The target is a SUEL-type lectin domain-containing protein from Poeciliinae.

Target sequence: SSPTIRSVVACEESMAGLVCAENEPITVISATYGRSDQTTCSNGIPDDQTKNTDCAMKTNLVVQRIRRCEGQFLCPVFVSSSVFGDPCVGTYKYLEVKYICECE

Starting nanobody, numbered sequentially along the chain: QVQLQESGGGLVQAGGSLRLSCAASGRTFDEDAMGWFRQAPGKEREFVTAIFSSGIVFNYADSVKGRFTISRDNAKNTAYLQMNSLKPEDTAVYYCAGLNFSDEPKPNFVSYWGQGTQVTVSS

Co-folded model of the target and the binder:
């Protein structure tokens, strides 16, 4: 059957955990760190920290850190501007990873 | 060598609760995380959840989100799995595991396995 794209979103200072079954290794489709809408990771966050939705980092560093998960079945990723750099100071950010779990 | 001992399993009715414990003994606790896997009859062992020594939760399997909660007591080298709103589908042997994620070149990141404790949820 067609592989189902999975998505994980983890807010600033939390853990993004990619999870597949043991015989279905991870393949990363995309990874973005920043903010592209006002509602994701917004509960309890002041409006002035969620207004900037033109905040994204698409660097080799972000993608390369997430691609270390490829071939594994469980992969933790800590989400922080200390890991990825800060594309927009003052904006509350999140990591979004899209991946598949596919039998080989 | 490290030994992991599970406890708290048993028979419970659907909708009920159980709390599993996993105590580590033998040597200094130094793995990145402690976690829980489960294996139902006729199925492959699946990841349930894990918690780092920092207290950060790795993740929960989709099938248990909102119902199971992992915690740990670092002074006792013990991890706990609070299982609420149990369903017959949760019936399995639950294994505690010590996990190391850094620099693992293979998909096998479990350093230590417990012996397992049976959880049976009757309808």
């Amino acid at each position: 059957s067609s592989p189902t794209i999975r998505s994980v979103v983890a807010c600033e200072e939390s853990m993004a955990g990619l999870v597949c079954a043991e015989n279905e290794p991870i393949t990363v489709i995309s990874a973005t760190y920043g903010r592209s809408d006002q509602t994701t990771c917004s509960n309890g966050i002041p409006d002035d920290q969620t207004k900037n939705t033109d905040c994204a980092m698409k660097t080799n560093l972000v993608v390369q850190r997430i691609r270390r998960c490829e071939g594994q079945f469980l992969c933790p990723v800590f989400v922080s501007s200390s890991v990825f750099g800060d594309p927009c100071v003052g904006t509350y950010k999140y990591l979004e990873v899209k991946y598949i779990c596919e039998c080989e | 060598q490290v030994q992991l001992q599970e406890s708290g399993g048993g028979l419970v009715q659907a909708g009920g609760s159980l709390r599993l414990s996993c105590a580590a003994s033998g040597r200094t606790f130094d793995e990145d995380a402690m976690g829980w896997f489960r294996q139902a009859p006729g199925k492959e062992r699946e990841f349930v959840t894990a918690i780092f020594s920092s207290g950060i939760v790795f993740n929960y399997a989709d099938s248990v989100k909102g119902r199971f909660t992992i915690s740990r007591d670092n002074a006792k080298n013990t991890a706990y799995l609070q299982m609420n709103s149990l369903k017959p589908e949760d019936t399995a042997v639950y294994y505690c595991a010590g996990l190391n994620f850094s620099d693992e070149p293979k998909p096998n990141f479990v350093s230590y396995w417990g012996q397992g404790t049976q959880v049976t949820v009757s309808s």

All structures and binding effects described here are computed predictions; none has been measured.

Trial 1 is Phe58Leu, in the binder's CDR2. Judged against the starting design, its predicted hold on the target is looser. Neither version can be placed reliably on the target, so contacts cannot explain the loss. The starting design remains the incumbent.

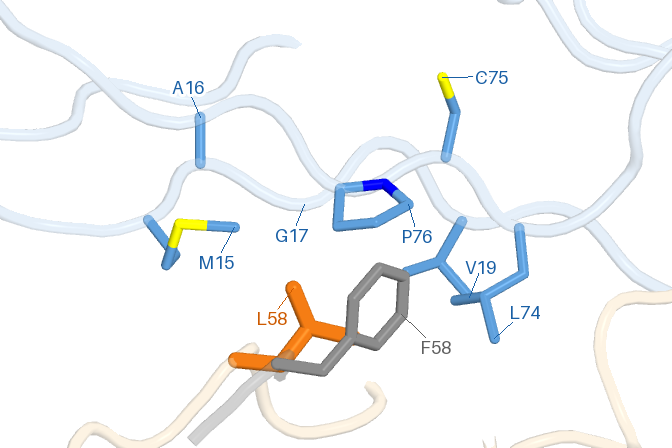
Phe58Leu near target Gly17, Val19, Leu74 and Pro76, with the old side chain gray, the new one orange and target residues blue. Dashes in these pictures mark polar contacts in a single prediction; the text follows the consensus of the predictions, so the two can differ.

Trial 2, Phe58Val, is annotated as affinity-reducing in the prediction. A short, branched side chain replaces the aromatic ring, again with no dependable pose to interpret. Phe58 stays.

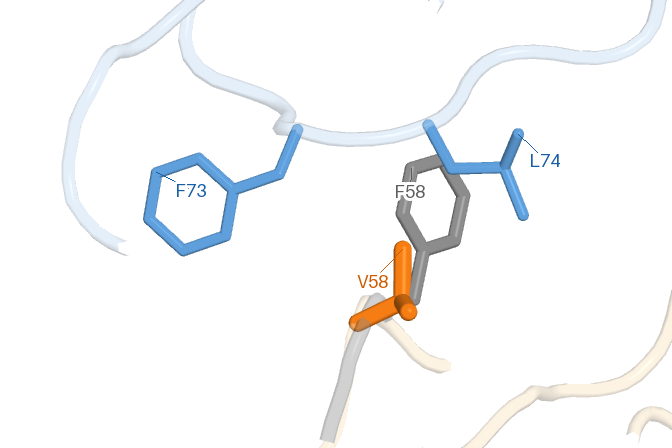
Phe58Val near target Phe73 and Leu74, with the old binder overlaid on the new pose.

In trial 3, what Phe52Leu produces is weaker predicted binding. This CDR2 position stays hydrophobic but loses its ring. The binder's placement is uncertain before and after, and the change is dropped.

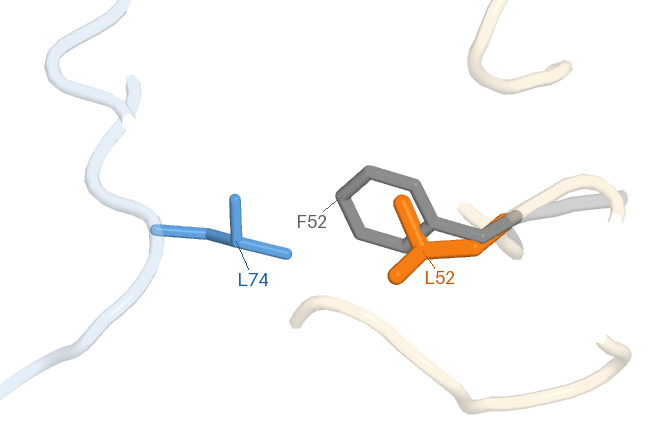
Phe52Leu near target Leu74, with the old binder overlaid on the new pose.

Trial 4 is Asn59Tyr, and its modelled hold is looser than the incumbent's. A small CDR2 amide becomes a bulky phenol, but without a trustworthy pose the cause remains open. Asn59 is retained.

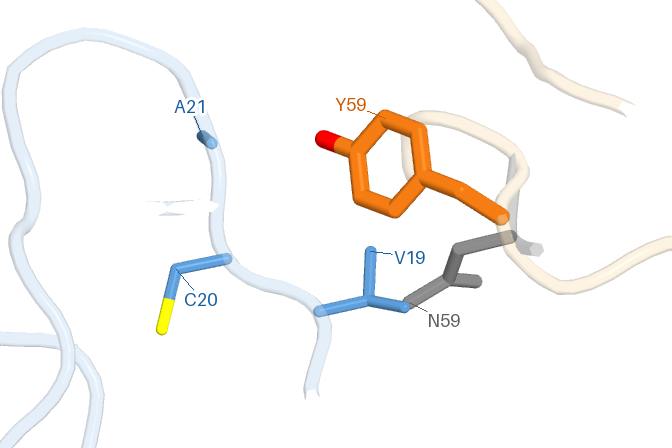
Asn59Tyr near target Val19, Cys20 and Ala21, with the old binder overlaid on the new pose.

Trial 5, Ile56Leu in CDR2, is predicted to be affinity-enhancing. The binder now takes up a well-defined pose, with Leu56 resting against target Met15 and Phe78. The two side chains are isomers, so shape is the likely difference: branching one carbon farther from the backbone may fit this hydrophobic patch better. The variant becomes the incumbent.

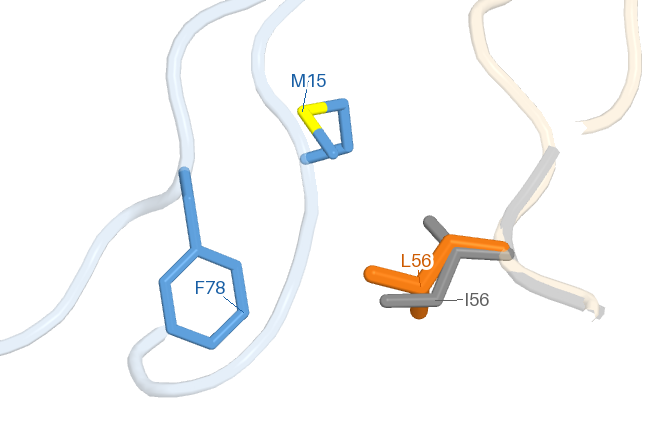
Ile56Leu beside target Met15 and Phe78.

In trial 6, Val57Ala + Phe58Gly + Phe101Trp produces weaker computed binding. In the incumbent, Val57 grazes target Met15, Phe58 lies across target Gly17, Val19, Leu74, Cys75 and Pro76, and Phe101 in CDR3 meets target Leu74 and Pro76. The variant has no reliable pose and is set aside. Removing the broadly engaged Phe58 ring is a plausible cost, though the changes cannot be separated.

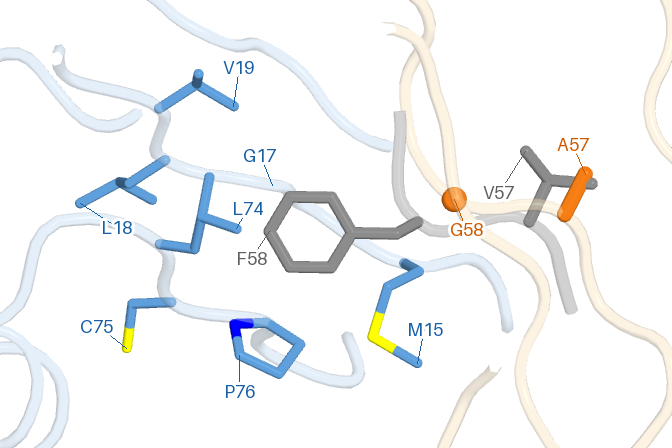
Phe58Gly and Val57Ala on the incumbent's pose, near target Met15, Val19, Leu74 and Pro76.

Trial 7 is Phe58Tyr + Phe101Tyr + Phe109Leu. Against the incumbent, its predicted grip is looser. Two rings facing largely nonpolar strands gain hydroxyls, which may be costly to bury, while CDR3 loses the Phe109 ring that touches target Leu74. The pose becomes uncertain, no single change can be blamed, and none is kept.

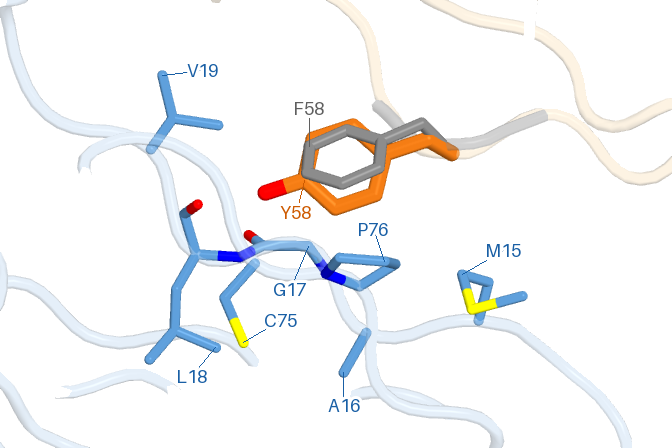
Phe58Tyr on the incumbent's pose, near target Gly17, Val19, Cys75 and Pro76.

For trial 8, Leu56Lys, the computed annotation is affinity-reducing. Leucine's packing against target Met15 and Phe78 gives way to an unresolved placement. Those nonpolar neighbours probably offer too little in return for stripping water from a charged amine. Leu56 stays.

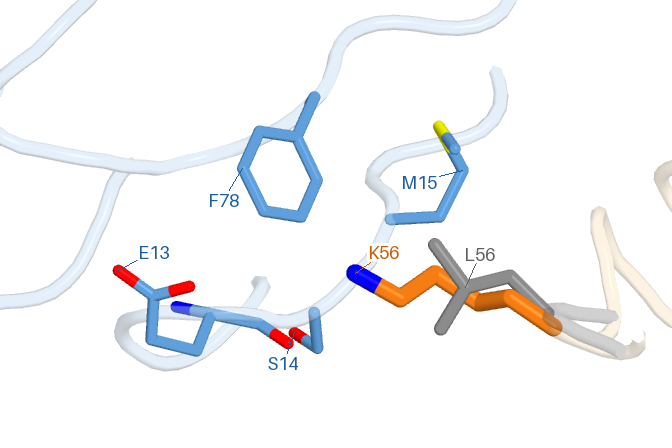
Leu56Lys on the incumbent's pose, near target Glu13, Ser14, Met15 and Phe78.

In trial 9, what Phe52Ser yields is weaker modelled binding. Phe52 leans on target Met15 and Pro76, whereas the serine variant cannot be positioned with confidence. A small polar side chain presumably leaves that hydrophobic surface uncovered. The incumbent stands.

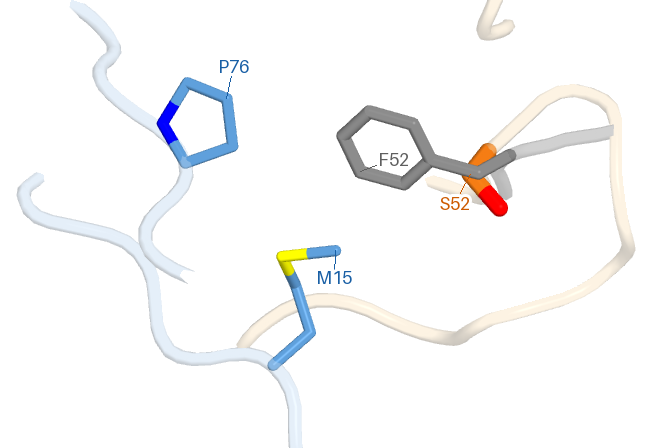
Phe52Ser beside target Met15 and Pro76.

Trial 10, Leu56Asp + Phe101Leu + Pro107Gly, is predicted to hold the target more loosely than the incumbent does. A carboxylate replaces the leucine against target Met15 and Phe78, and the ring against target Leu74 and Pro76 is removed. Pro107 in CDR3 has no consistent target contact, but glycine could make the loop floppier. Any of these might account for the ill-defined pose, and all are discarded.

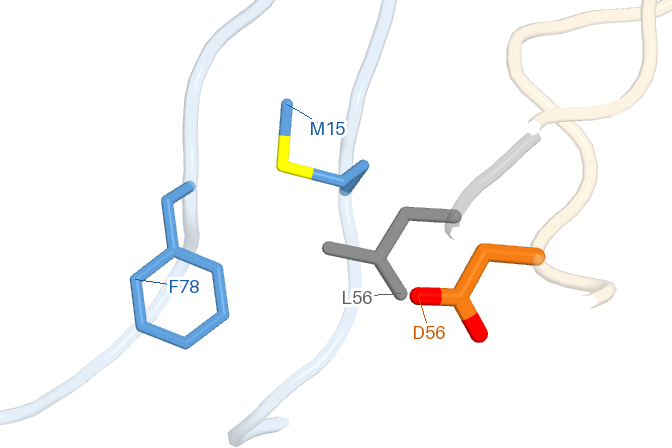
Leu56Asp beside target Met15 and Phe78.

Trial 11, Leu56Phe + Phe58Val + Pro107Ile, is computed to be affinity-reducing. The side chain facing target Met15 and Phe78 grows, the one spanning target Val19 and Pro76 shrinks, and no dependable pose emerges. All three replacements are hydrophobic, which suggests that fit matters beyond greasiness, though their separate effects are unknown. The incumbent is unchanged.

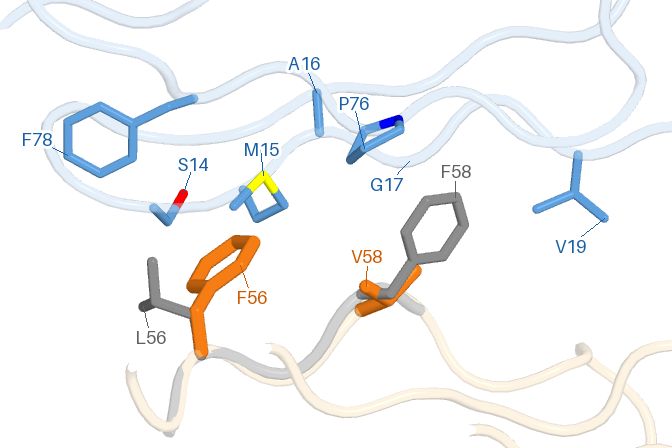
Phe58Val and Leu56Phe on the incumbent's pose, near target Met15, Val19, Pro76 and Phe78.

In trial 12, what Phe109Pro produces is much tighter predicted binding. Phe109 contacts target Leu74, while Pro109 reaches both Leu74 and Phe73. The binder's Phe37 and Asn108 also come to rest against target Phe73. Proline restricts the backbone and may set CDR3 in a shape that gathers these residues around the target's ring. This variant is the new incumbent.

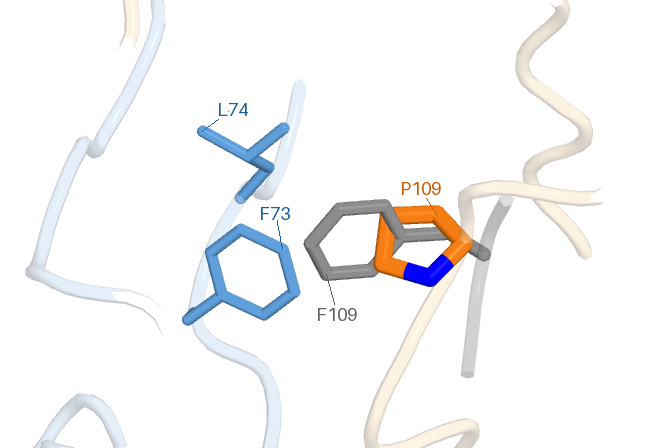
Phe109Pro beside target Phe73 and Leu74.

Trial 13 is Pro109Asn. Judged against the incumbent, its modelled hold is far looser. Proline's contacts with target Phe73 and Leu74 give way to an uncertain pose. Asparagine is polar and more flexible, so it probably sacrifices both packing and loop shape. Pro109 is kept.

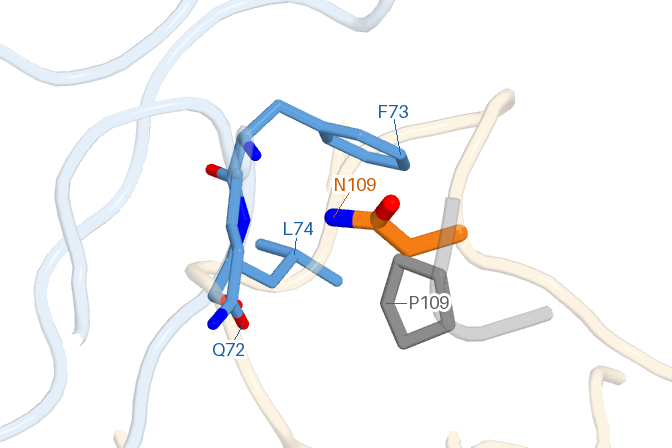
Pro109Asn on the incumbent's pose, near target Gln72, Phe73 and Leu74.

Trial 14, Val110Ile in CDR3, is predicted to be roughly affinity-neutral. Val110 only brushes target Phe73, and the longer isoleucine makes fuller contact with it. The added packing brings no clear benefit, for reasons the contacts do not reveal, so Val110 remains.

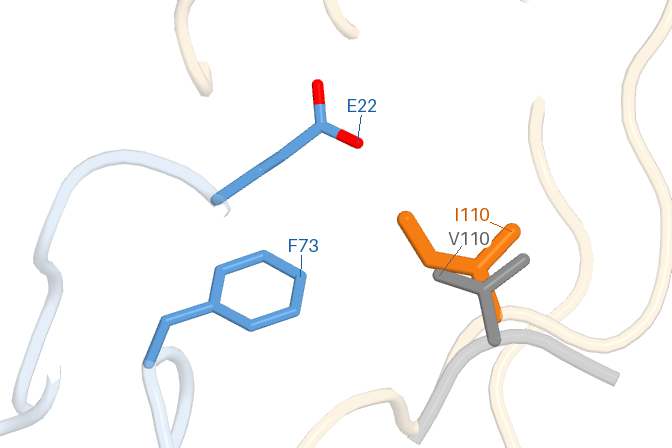
Val110Ile beside target Glu22 and Phe73.

In trial 15, Phe52Ser, now made alongside Pro109, produces much weaker computed binding. The ring against target Met15 and Pro76 is removed, and the placement again becomes unreliable. The added CDR3 contacts apparently cannot stand in for this part of CDR2. Phe52 stays.

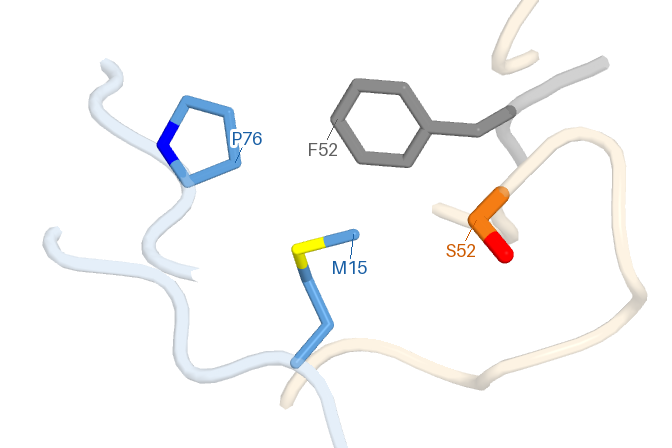
Phe52Ser with target Met15 and Pro76.

Trial 16 is Glu104Arg + Pro105Ser + Pro107Arg, all in the binder's CDR3. Compared with the incumbent, its predicted hold is firmer. Pro107 only skims target Gly71, Gln72 and Phe73. Arg107 hydrogen-bonds to the Gly71 backbone, lies against Phe73, forms a backbone-to-backbone hydrogen bond with it, and makes a salt bridge to the target's Glu104. The binder's own Glu104 has no lasting contact, whereas Arg104 makes a backbone hydrogen bond to target Gln72, although it sits near the like charge of target Arg68.

Some contacts are given up. Ser105 loses proline's light touch on target Gln72, binder Phe37 and Pro109 leave target Phe73, and the salt bridge from binder Arg45 to target Glu22 disappears. The new bonds along the target loop plausibly outweigh these losses, but no variant isolates any one change. All three pass into the incumbent.

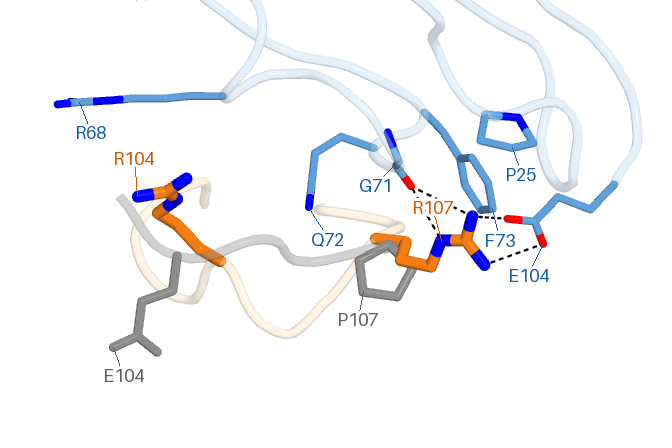
Pro107Arg and Glu104Arg among target Arg68, Gly71, Gln72, Phe73 and Glu104.

For trial 17, Leu56Trp + Leu99Ile + Arg107Glu, the computed annotation is strongly affinity-reducing. Glu107 keeps the backbone pairing with target Phe73 but loses the packing there, the bond to target Gly71 and the salt bridge to target Glu104, which it may now repel. Trp56 meets target Ser14 where leucine meets Phe78, and position 99 in CDR3 only grazes target Leu74 either way.

Elsewhere, binder Phe52 leaves target Met15, and Phe58 loses its backbone hydrogen bond to target Gly17. Binder Phe37 and Pro109 regain target Phe73, and Arg45 regains target Glu22, apparently without compensating. Both the charge reversal and the bulky tryptophan are reasonable suspects. The incumbent is retained.

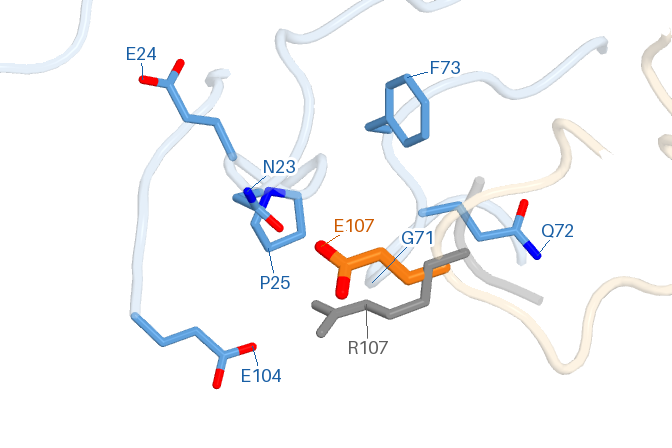
Arg107Glu among target Gly71, Gln72, Phe73 and Glu104.

The best design overall comes from trial 16 and carries Ile56Leu + Glu104Arg + Pro105Ser + Pro107Arg + Phe109Pro. It has a confidently modelled interface and is predicted to bind far better than the starting nanobody.

Final sequence: QVQLQESGGGLVQAGGSLRLSCAASGRTFDEDAMGWFRQAPGKEREFVTAIFSSGLVFNYADSVKGRFTISRDNAKNTAYLQMNSLKPEDTAVYYCAGLNFSDRSKRNPVSYWGQGTQVTVSS

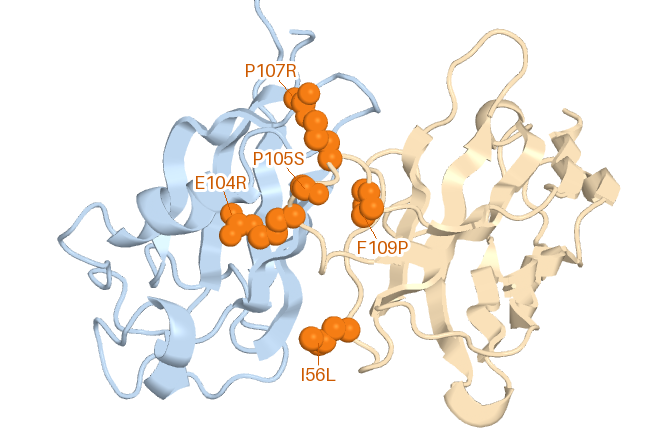
The final complex, with the target pale blue, the binder pale orange and side chains that differ from the start as orange spheres.

The predictions favor a binder that covers the target's hydrophobic strands with well-fitted nonpolar side chains. Phe58 spans target Gly17, Val19 and Leu74 through Pro76, Phe52 covers target Met15 and Pro76, and Leu56 reaches target Phe78. Phe101 and framework Phe47 add packing around target Leu74, while Asn59 hydrogen-bonds to the backbone of target Gly17.

In CDR3, they favor proline at 109 against target Leu74, Asn108 against target Phe73, and Arg104, Ser105 and Arg107 as a set. The arginines supply hydrogen bonds along the target's Gly71 to Phe73 loop, and Arg107 offers a positive partner for target Glu104.

They disfavor smaller, nonaromatic residues at binder positions 52 and 58, isoleucine or lysine at 56, tyrosine at 59, and phenylalanine or asparagine at 109. Aspartate or large rings at 56, replacements for Phe101 and a negative charge at 107 also look unfavorable, though that evidence comes only from combined changes.